The target is orotate phosphoribosyltransferase from Thermogladius.

Target sequence: MAVEEVVLGLYRAGLVRFGEFKLSSGVLSPFYIDLRSLPSHPGLYRVVVEEMARVASSIDHDVVMGVESSGIIHAASLSCLTGKPVGYVRKRGKDHGLRKRVEGVVNGKRVLVVDDVSTTGSSILDAVEALRVEGAVVEDALVIIDRGEGAGRLLGEHGVRLHRVLDARAVFRILEAKGLLENGVSARIREYYVERGFEPPI

Starting minibinder sequence: MKKKKSLEEAKKELREMIEKQLEEAEKADKDDLSDLMIKGHKEIFEYIKEFGNNDELKWEFIPYMFGKFQNIFEEKS

Co-folded model of the target and the binder:
Amino acid sequence: MAVEEVVLGLYRAGLVRFGEFKLSSGVLSPFYIDLRSLPSHPGLYRVVVEEMARVASSIDHDVVMGVESSGIIHAASLSCLTGKPVGYVRKRGKDHGLRKRVEGVVNGKRVLVVDDVSTTGSSILDAVEALRVEGAVVEDALVIIDRGEGAGRLLGEHGVRLHRVLDARAVFRILEAKGLLENGVSARIREYYVERGFEPPI
Amino acid sequence: MKKKKSLEEAKKELREMIEKQLEEAEKADKDDLSDLMIKGHKEIFEYIKEFGNNDELKWEFIPYMFGKFQNIFEEKS
């Protein structure tokens, strides 16, 4: 099963880790997801991109747009498999008048927005709004991992369906079933989500 | 009939293209890296497309290029 292969690969590559990770708020997180080095694992990355393409095959779109910076890589890789044009949306910044937000031809086109990991969905929504200002039709976004921290609801409220290769439920259930979660980690994961007001993925 | 490029010749040319892209990226401002990454991707993708859209070239060189660009981005951060 491709989902299981991806989860195990991400774990073995150290891109999904468990432990105690202190957030800037002082809250301890029981897990850490960092996909920045995913392309450095070409066999795993191929499986991930092939799964993205499988998901994208059911999504009507004319162009793929990555959220800067990490989303650009994944949007471009997806473009290689689908043949669709690719561009990206710059982060919001103070460099007004020197750089536009949207790079690529999007006016009147149906856009699939791509990013690596969704948390709240606010960065994806910001990109969607920039694209809509440029005349794009944006109804779909695709991430590699959806953390289950409200992104789907936020985006849905703004007319955007969030798609994913993986969600937090798949990640944690597979690792738990394989005996790869140390004692107490599952309880800390449940507590983390409940305390933040979300349905626990396990 | 024109001589067709071998797979090994294509690999050599792709490596040279990517090395030139990375040399430019190393010298560039961090704010220009996204544009350079997309430009580099489009050049590599077009080359592979014209070489018959070969899967071996795609999966040898595209992740390699992106991995290298990501390292440069992190170094400039």

All structures and outcomes here are computed predictions, and none has been checked by experiment.

The first design makes the edit F45→L in the binder's second helix, where the phenylalanine rests against target C80. The edit is classed as strongly affinity-reducing in prediction. The binder can no longer be placed reliably, a larger effect than that contact explains. The starting sequence remains the working design.

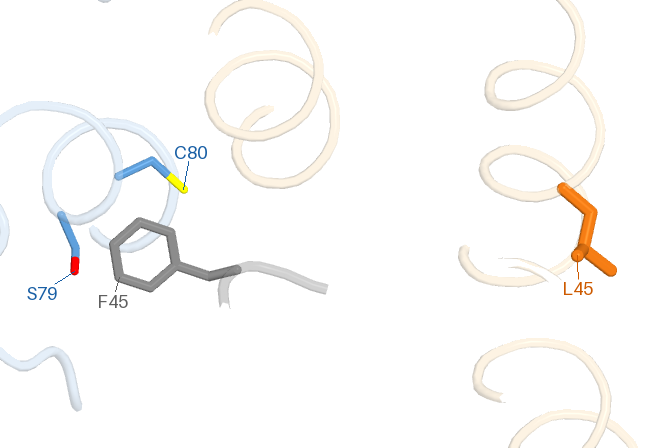
F45→L overlaid on the earlier pose beside target S79 and C80, with the old side chain gray, the new one orange and target residues blue. Here and below, any dashes link polar atoms that lie close in one sampled model; some don't hold up in repeat predictions, and the text doesn't count them.

F66→Y adds a hydroxyl to a third-helix ring that lies against target P39, I73 and A76. According to the modelling, this decreases binding. The tyrosine keeps only I73, probably because its polar tip is poorly accommodated in this nonpolar patch. F66 stays.

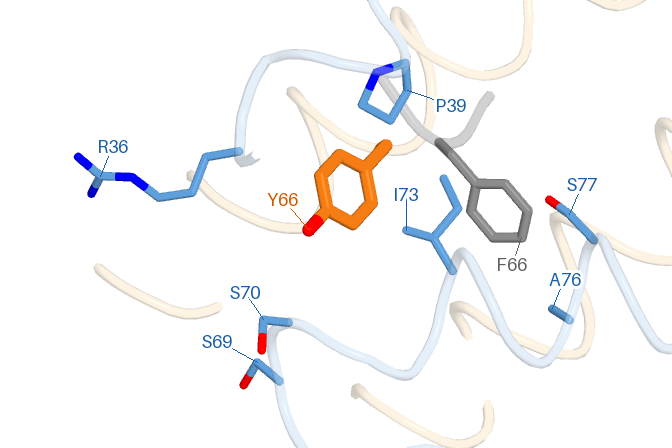
F66→Y among target residues including P39, I73 and A76.

The next design combines D32→N, D35→Y, I38→E and E74→D. Binder D32 pairs with target R99, D35 with R90 and R99, and E74 with R36. D35 also hydrogen-bonds to target Y88, while I38 sits against I72, V86 and Y88. Affinity is estimated to be far lower than the working design's, and no reliable binding arrangement emerges. Lost salt bridges and a charge in a hydrophobic site are plausible but inseparable causes. The set is dropped.

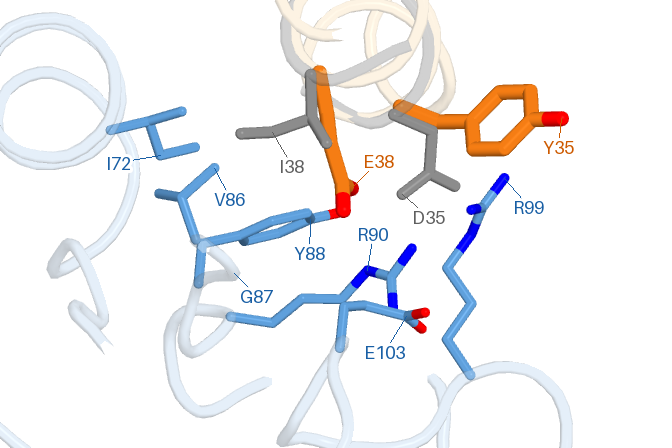
I38→E and D35→Y overlaid on the earlier pose, near target I72, V86, Y88, R90 and R99.

Q21→L changes a first-helix residue with no consistent target contact. With this edit, predicted binding improves, and L21 joins the working design. The leucine also stays off the target, although the backbone of binder D31 gains a hydrogen bond to target R99. The benefit may be indirect, through a better-stabilized helical bundle.

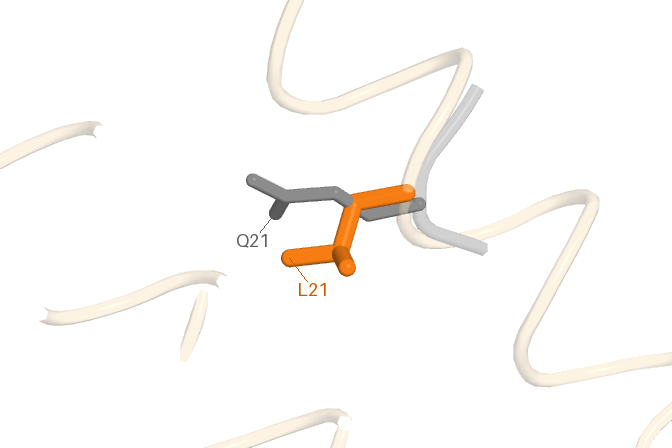
Q21→L, with no target residue near enough to draw.

I38→K, F45→L, G67→I and F73→M come together. On the target, I38 meets I72, V86 and Y88, F45 meets C80, G67 grazes P39 and S40, and F73 meets S69. With these edits, binding would be expected to suffer severely. The binder's placement becomes uncertain, and none is kept. F45→L was already damaging alone, so the cost of the others is unknown.

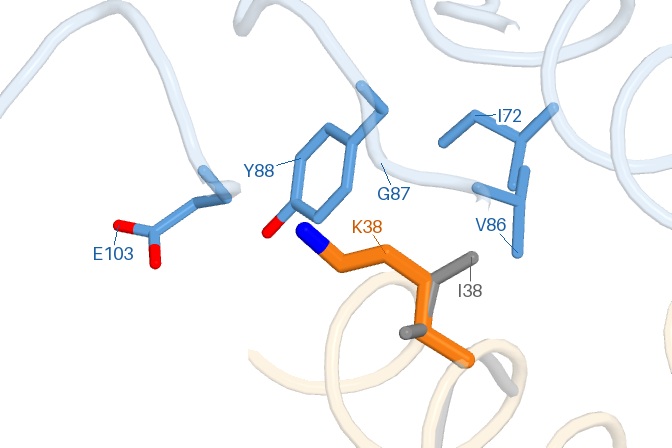
I38→K overlaid on the earlier pose, near target I72, V86, Y88 and E103.

I62→R replaces a third-helix isoleucine that touches target C80. The predicted classification is affinity-reducing. Arginine still reaches C80, and binder D55 regains a salt bridge to target R46, so the contacts do not explain the decline. Placing a charge beside a nonpolar surface may carry a cost. I62 stays.

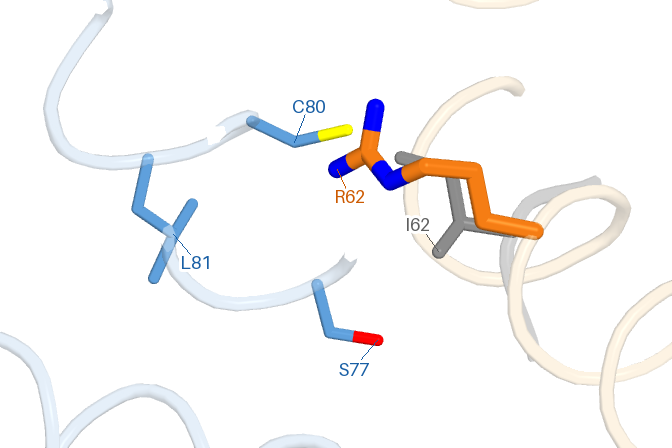
I62→R beside target S77, C80 and L81.

G67→A adds a methyl group where the third helix only skims target P39 and S40. The structural prediction is that this increases binding, and A67 is carried forward. Alanine now sits snugly against both residues, probably filling a small gap while steadying the helix. Binder H41 and D55 recover polar contacts with target A76 and R46, respectively, while binder Q70 loses target I73.

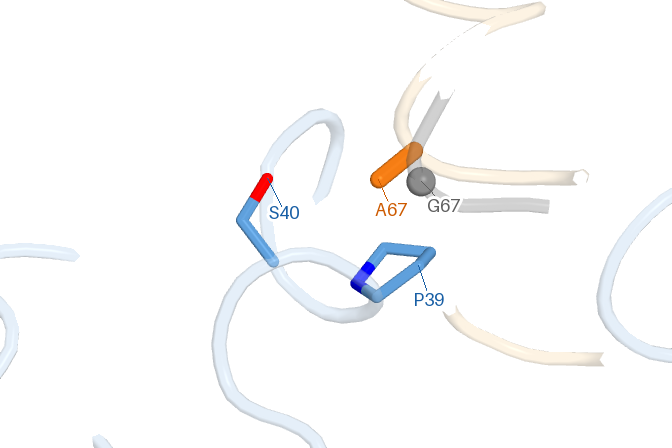
G67→A beside target P39 and S40.

F45→E puts an acid in place of the ring resting on target C80. This variant's estimated affinity is lower than the working design's. Glutamate only brushes target S79 and C80, and binder D55 loses its salt bridge, though Q70 regains target I73. Reduced nonpolar cover over C80 may be responsible. F45 is retained.

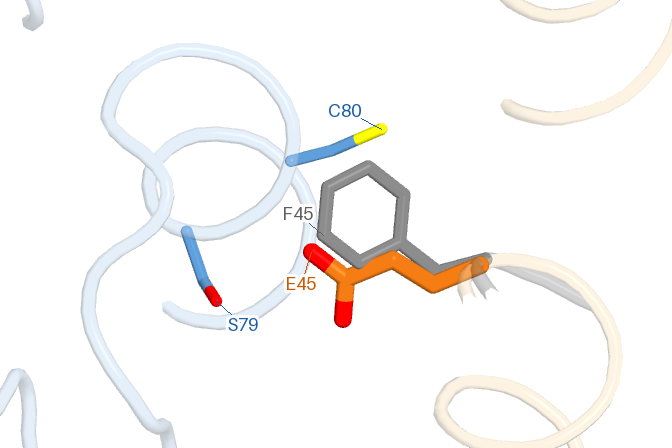
F45→E beside target S79 and C80.

H41→I replaces a second-helix histidine that leans on target A76 and hydrogen-bonds to its backbone. With isoleucine, modelled binding improves, and the edit is kept. The hydrogen bond goes, but contact with A76 remains. Binder F45 now reaches A76 too, binder K58 meets target C80, and binder D35 adds a backbone hydrogen bond to target Y88. A nonpolar side chain seems to seat the helix better here.

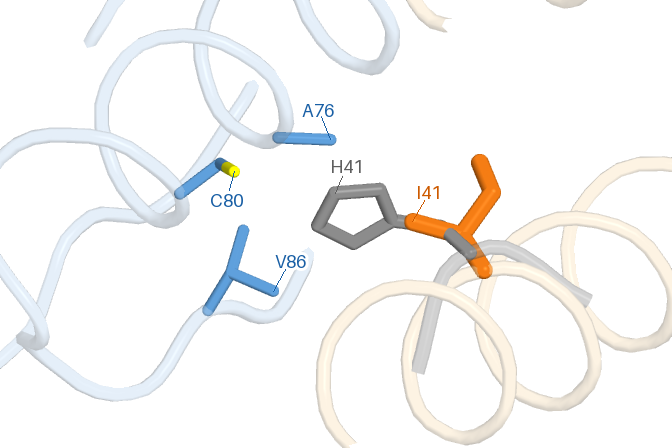
H41→I near target A76, C80 and V86.

I38→V removes one carbon from the side chain lying against target I72, V86 and Y88. If this edit were made, binding is predicted to be badly compromised. Valine holds only Y88, which suggests that it is too short to span the patch. The working design is unchanged.

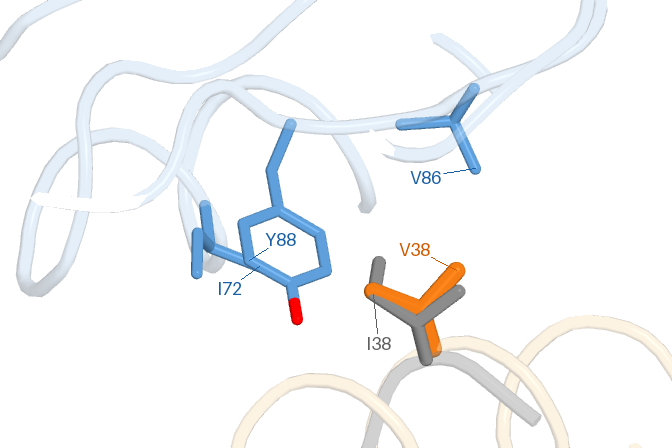
I38→V with target I72, V86 and Y88.

Another design combines K4→G, K27→N, I38→L and I41→F. Binder K4, in a loop, and K27, in the first helix, make no lasting target contact. I38 touches target I72, V86 and Y88, and I41 touches A76. The set is classed as affinity-enhancing in prediction, and all four edits enter the working design. L38 keeps the old partners and adds target G87. F41 spans target A76 and C80, while binder F45 leaves A76 and binder K58 and I62 leave C80. Better filling at positions 38 and 41 is a plausible reason, but no edit is isolated.

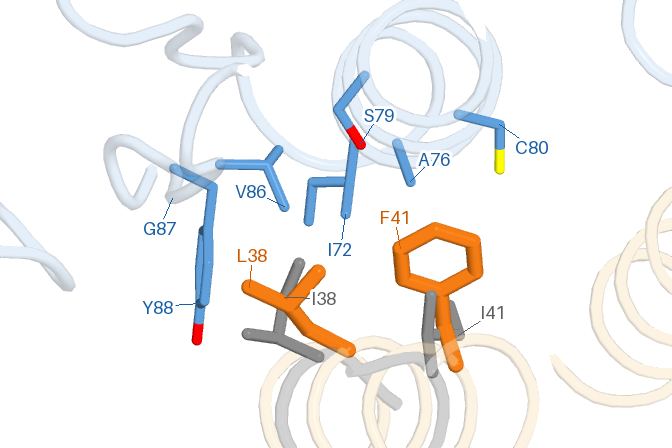
I38→L and I41→F with target I72, A76, C80, V86, G87 and Y88.

L38→A, F41→W, A67→F and F73→M are tried together. On the target, L38 covers I72 and V86 through Y88, F41 covers A76 and C80, A67 meets P39 and S40, and F73 meets S69. According to the modelling, binding decreases sharply. No dependable complex is found, perhaps because the edits leave a hollow at 38 while crowding 41 and 67. All are discarded.

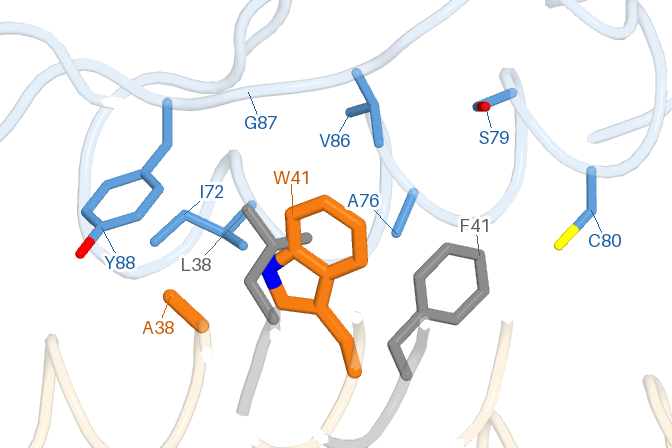
F41→W and L38→A with target I72, A76, C80, V86 and Y88.

W59→Y changes the third-helix tryptophan lying across target R46, V49 and L81. Estimated affinity falls far below the working design's. Tyrosine keeps only R46, and binder L38, K42 and D55 lose contacts with target I72, V86 and R46, respectively. The broader indole ring is probably needed to bridge this surface, and W59 stays.

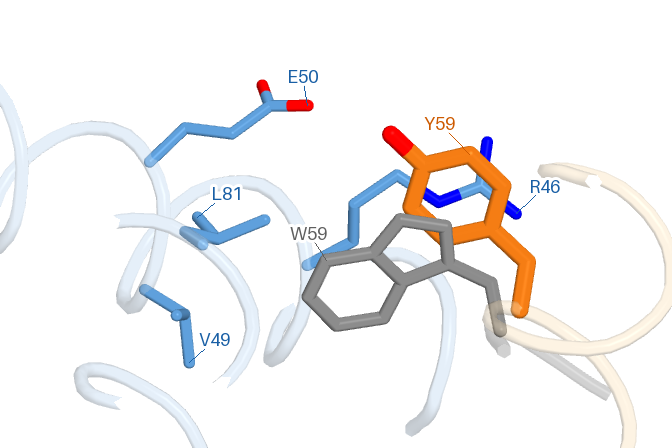
W59→Y near target R46, V49, E50 and L81.

K58→E reverses the charge of a third-helix residue in glancing contact with target C80 and L81. With glutamate, predicted binding weakens greatly. E58 grazes only C80, and nearby packing shifts: despite some gains, binder M37, F41 and F66 lose target I73, C80 and A76, respectively. No lost salt bridge accounts for this, so the cause is unclear. K58 is retained.

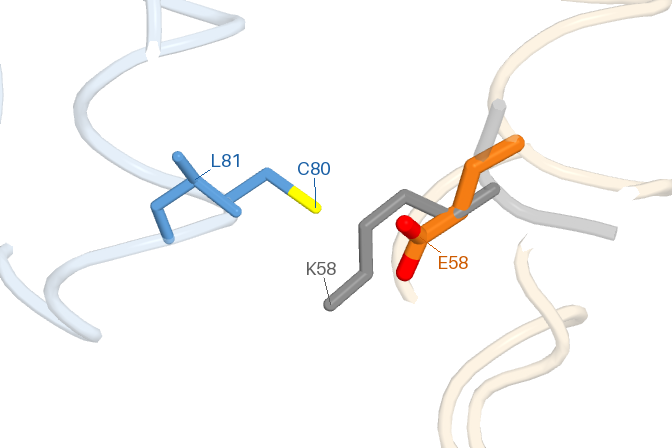
K58→E beside target C80 and L81.

F45→D exchanges the ring on target C80 for a short acid. Binding would be expected to stay about the same, and the edit is not adopted. Aspartate hardly reaches C80, but binder K58 and I62 now contact it, while L38 loses target I72. With F41 also covering C80, position 45 may matter less than when leucine and glutamate were tried.

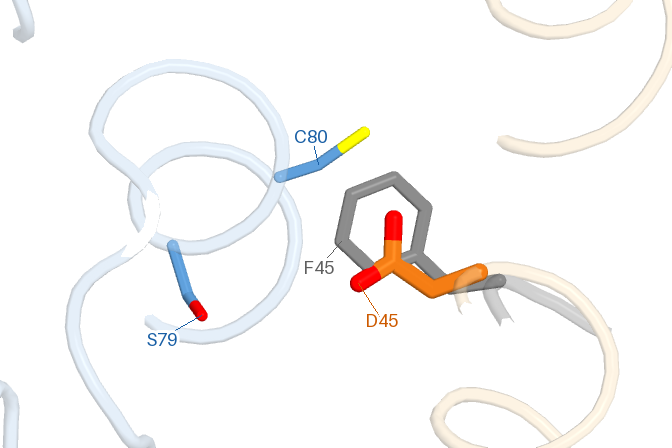
F45→D beside target S79 and C80.

S34→D, M37→L, F45→M and E74→D form the next design. Binder S34 hydrogen-bonds to target E68 and touches Y88, M37 lies on I72 and I73, F45 meets C80, and E74 pairs with R36. The predicted classification is strongly affinity-reducing, and the set is dropped. D34 gains target I72 and a hydrogen bond to S69, but sits near the similarly charged E68. L37 keeps only I73, while M45 and D74 preserve their partners. Binder D55 and F73 lose target R46 and S69. Repulsion and thinner packing may both contribute.

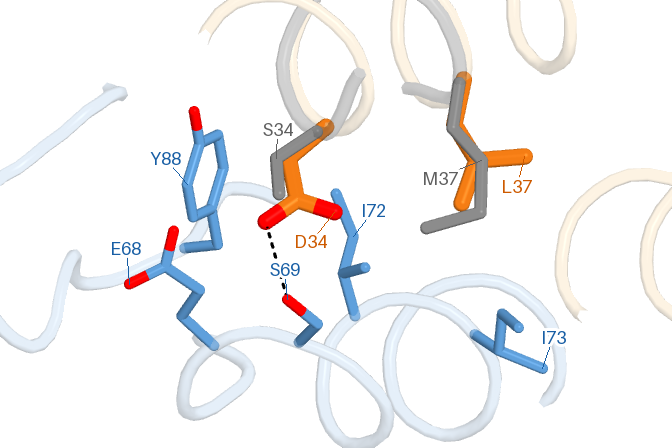
S34→D and M37→L with target E68, S69, I72, I73 and Y88.

The best design overall carries K4→G, Q21→L, K27→N, I38→L, H41→F and G67→A. It is predicted to bind far better than the start, with a confidently modelled interface.

Final sequence: MKKGKSLEEAKKELREMIEKLLEEAENADKDDLSDLMLKGFKEIFEYIKEFGNNDELKWEFIPYMFAKFQNIFEEKS

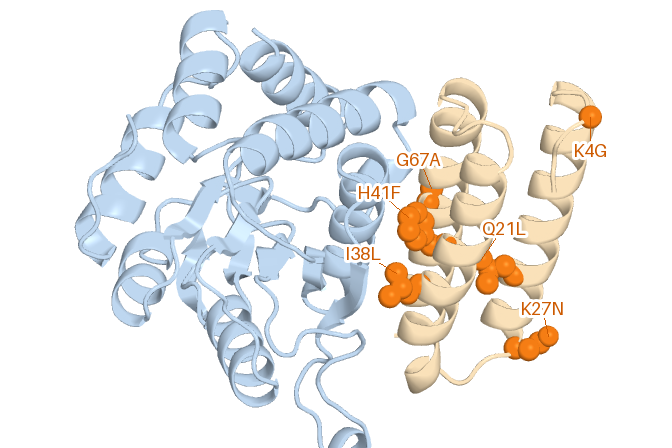
The whole final complex, with the target pale blue, the binder pale orange and side chains that differ from the start as orange spheres.

The predictions favor a closely fitted hydrophobic face on the binder's second and third helices. Position 38 suits leucine or isoleucine, long enough to span target I72, V86 and Y88, and position 41 suits isoleucine or phenylalanine over target A76. The third helix does best with tryptophan at 59, phenylalanine at 66 and a small alanine at 67. F45 appears more replaceable in the design containing F41, and leucine at 21 helps from outside the interface.

Around this face, the best design keeps the acids D32, D35, D55 and E74 opposite target arginines, and neutral S34 beside target E68, although none was tested alone. The predictions disfavor shortening 38, tyrosine at 59 or 66, arginine at 62 and glutamate at 58. Charge at 38, an acid at 34 and bulk at 67 also look risky, but were seen only alongside other edits.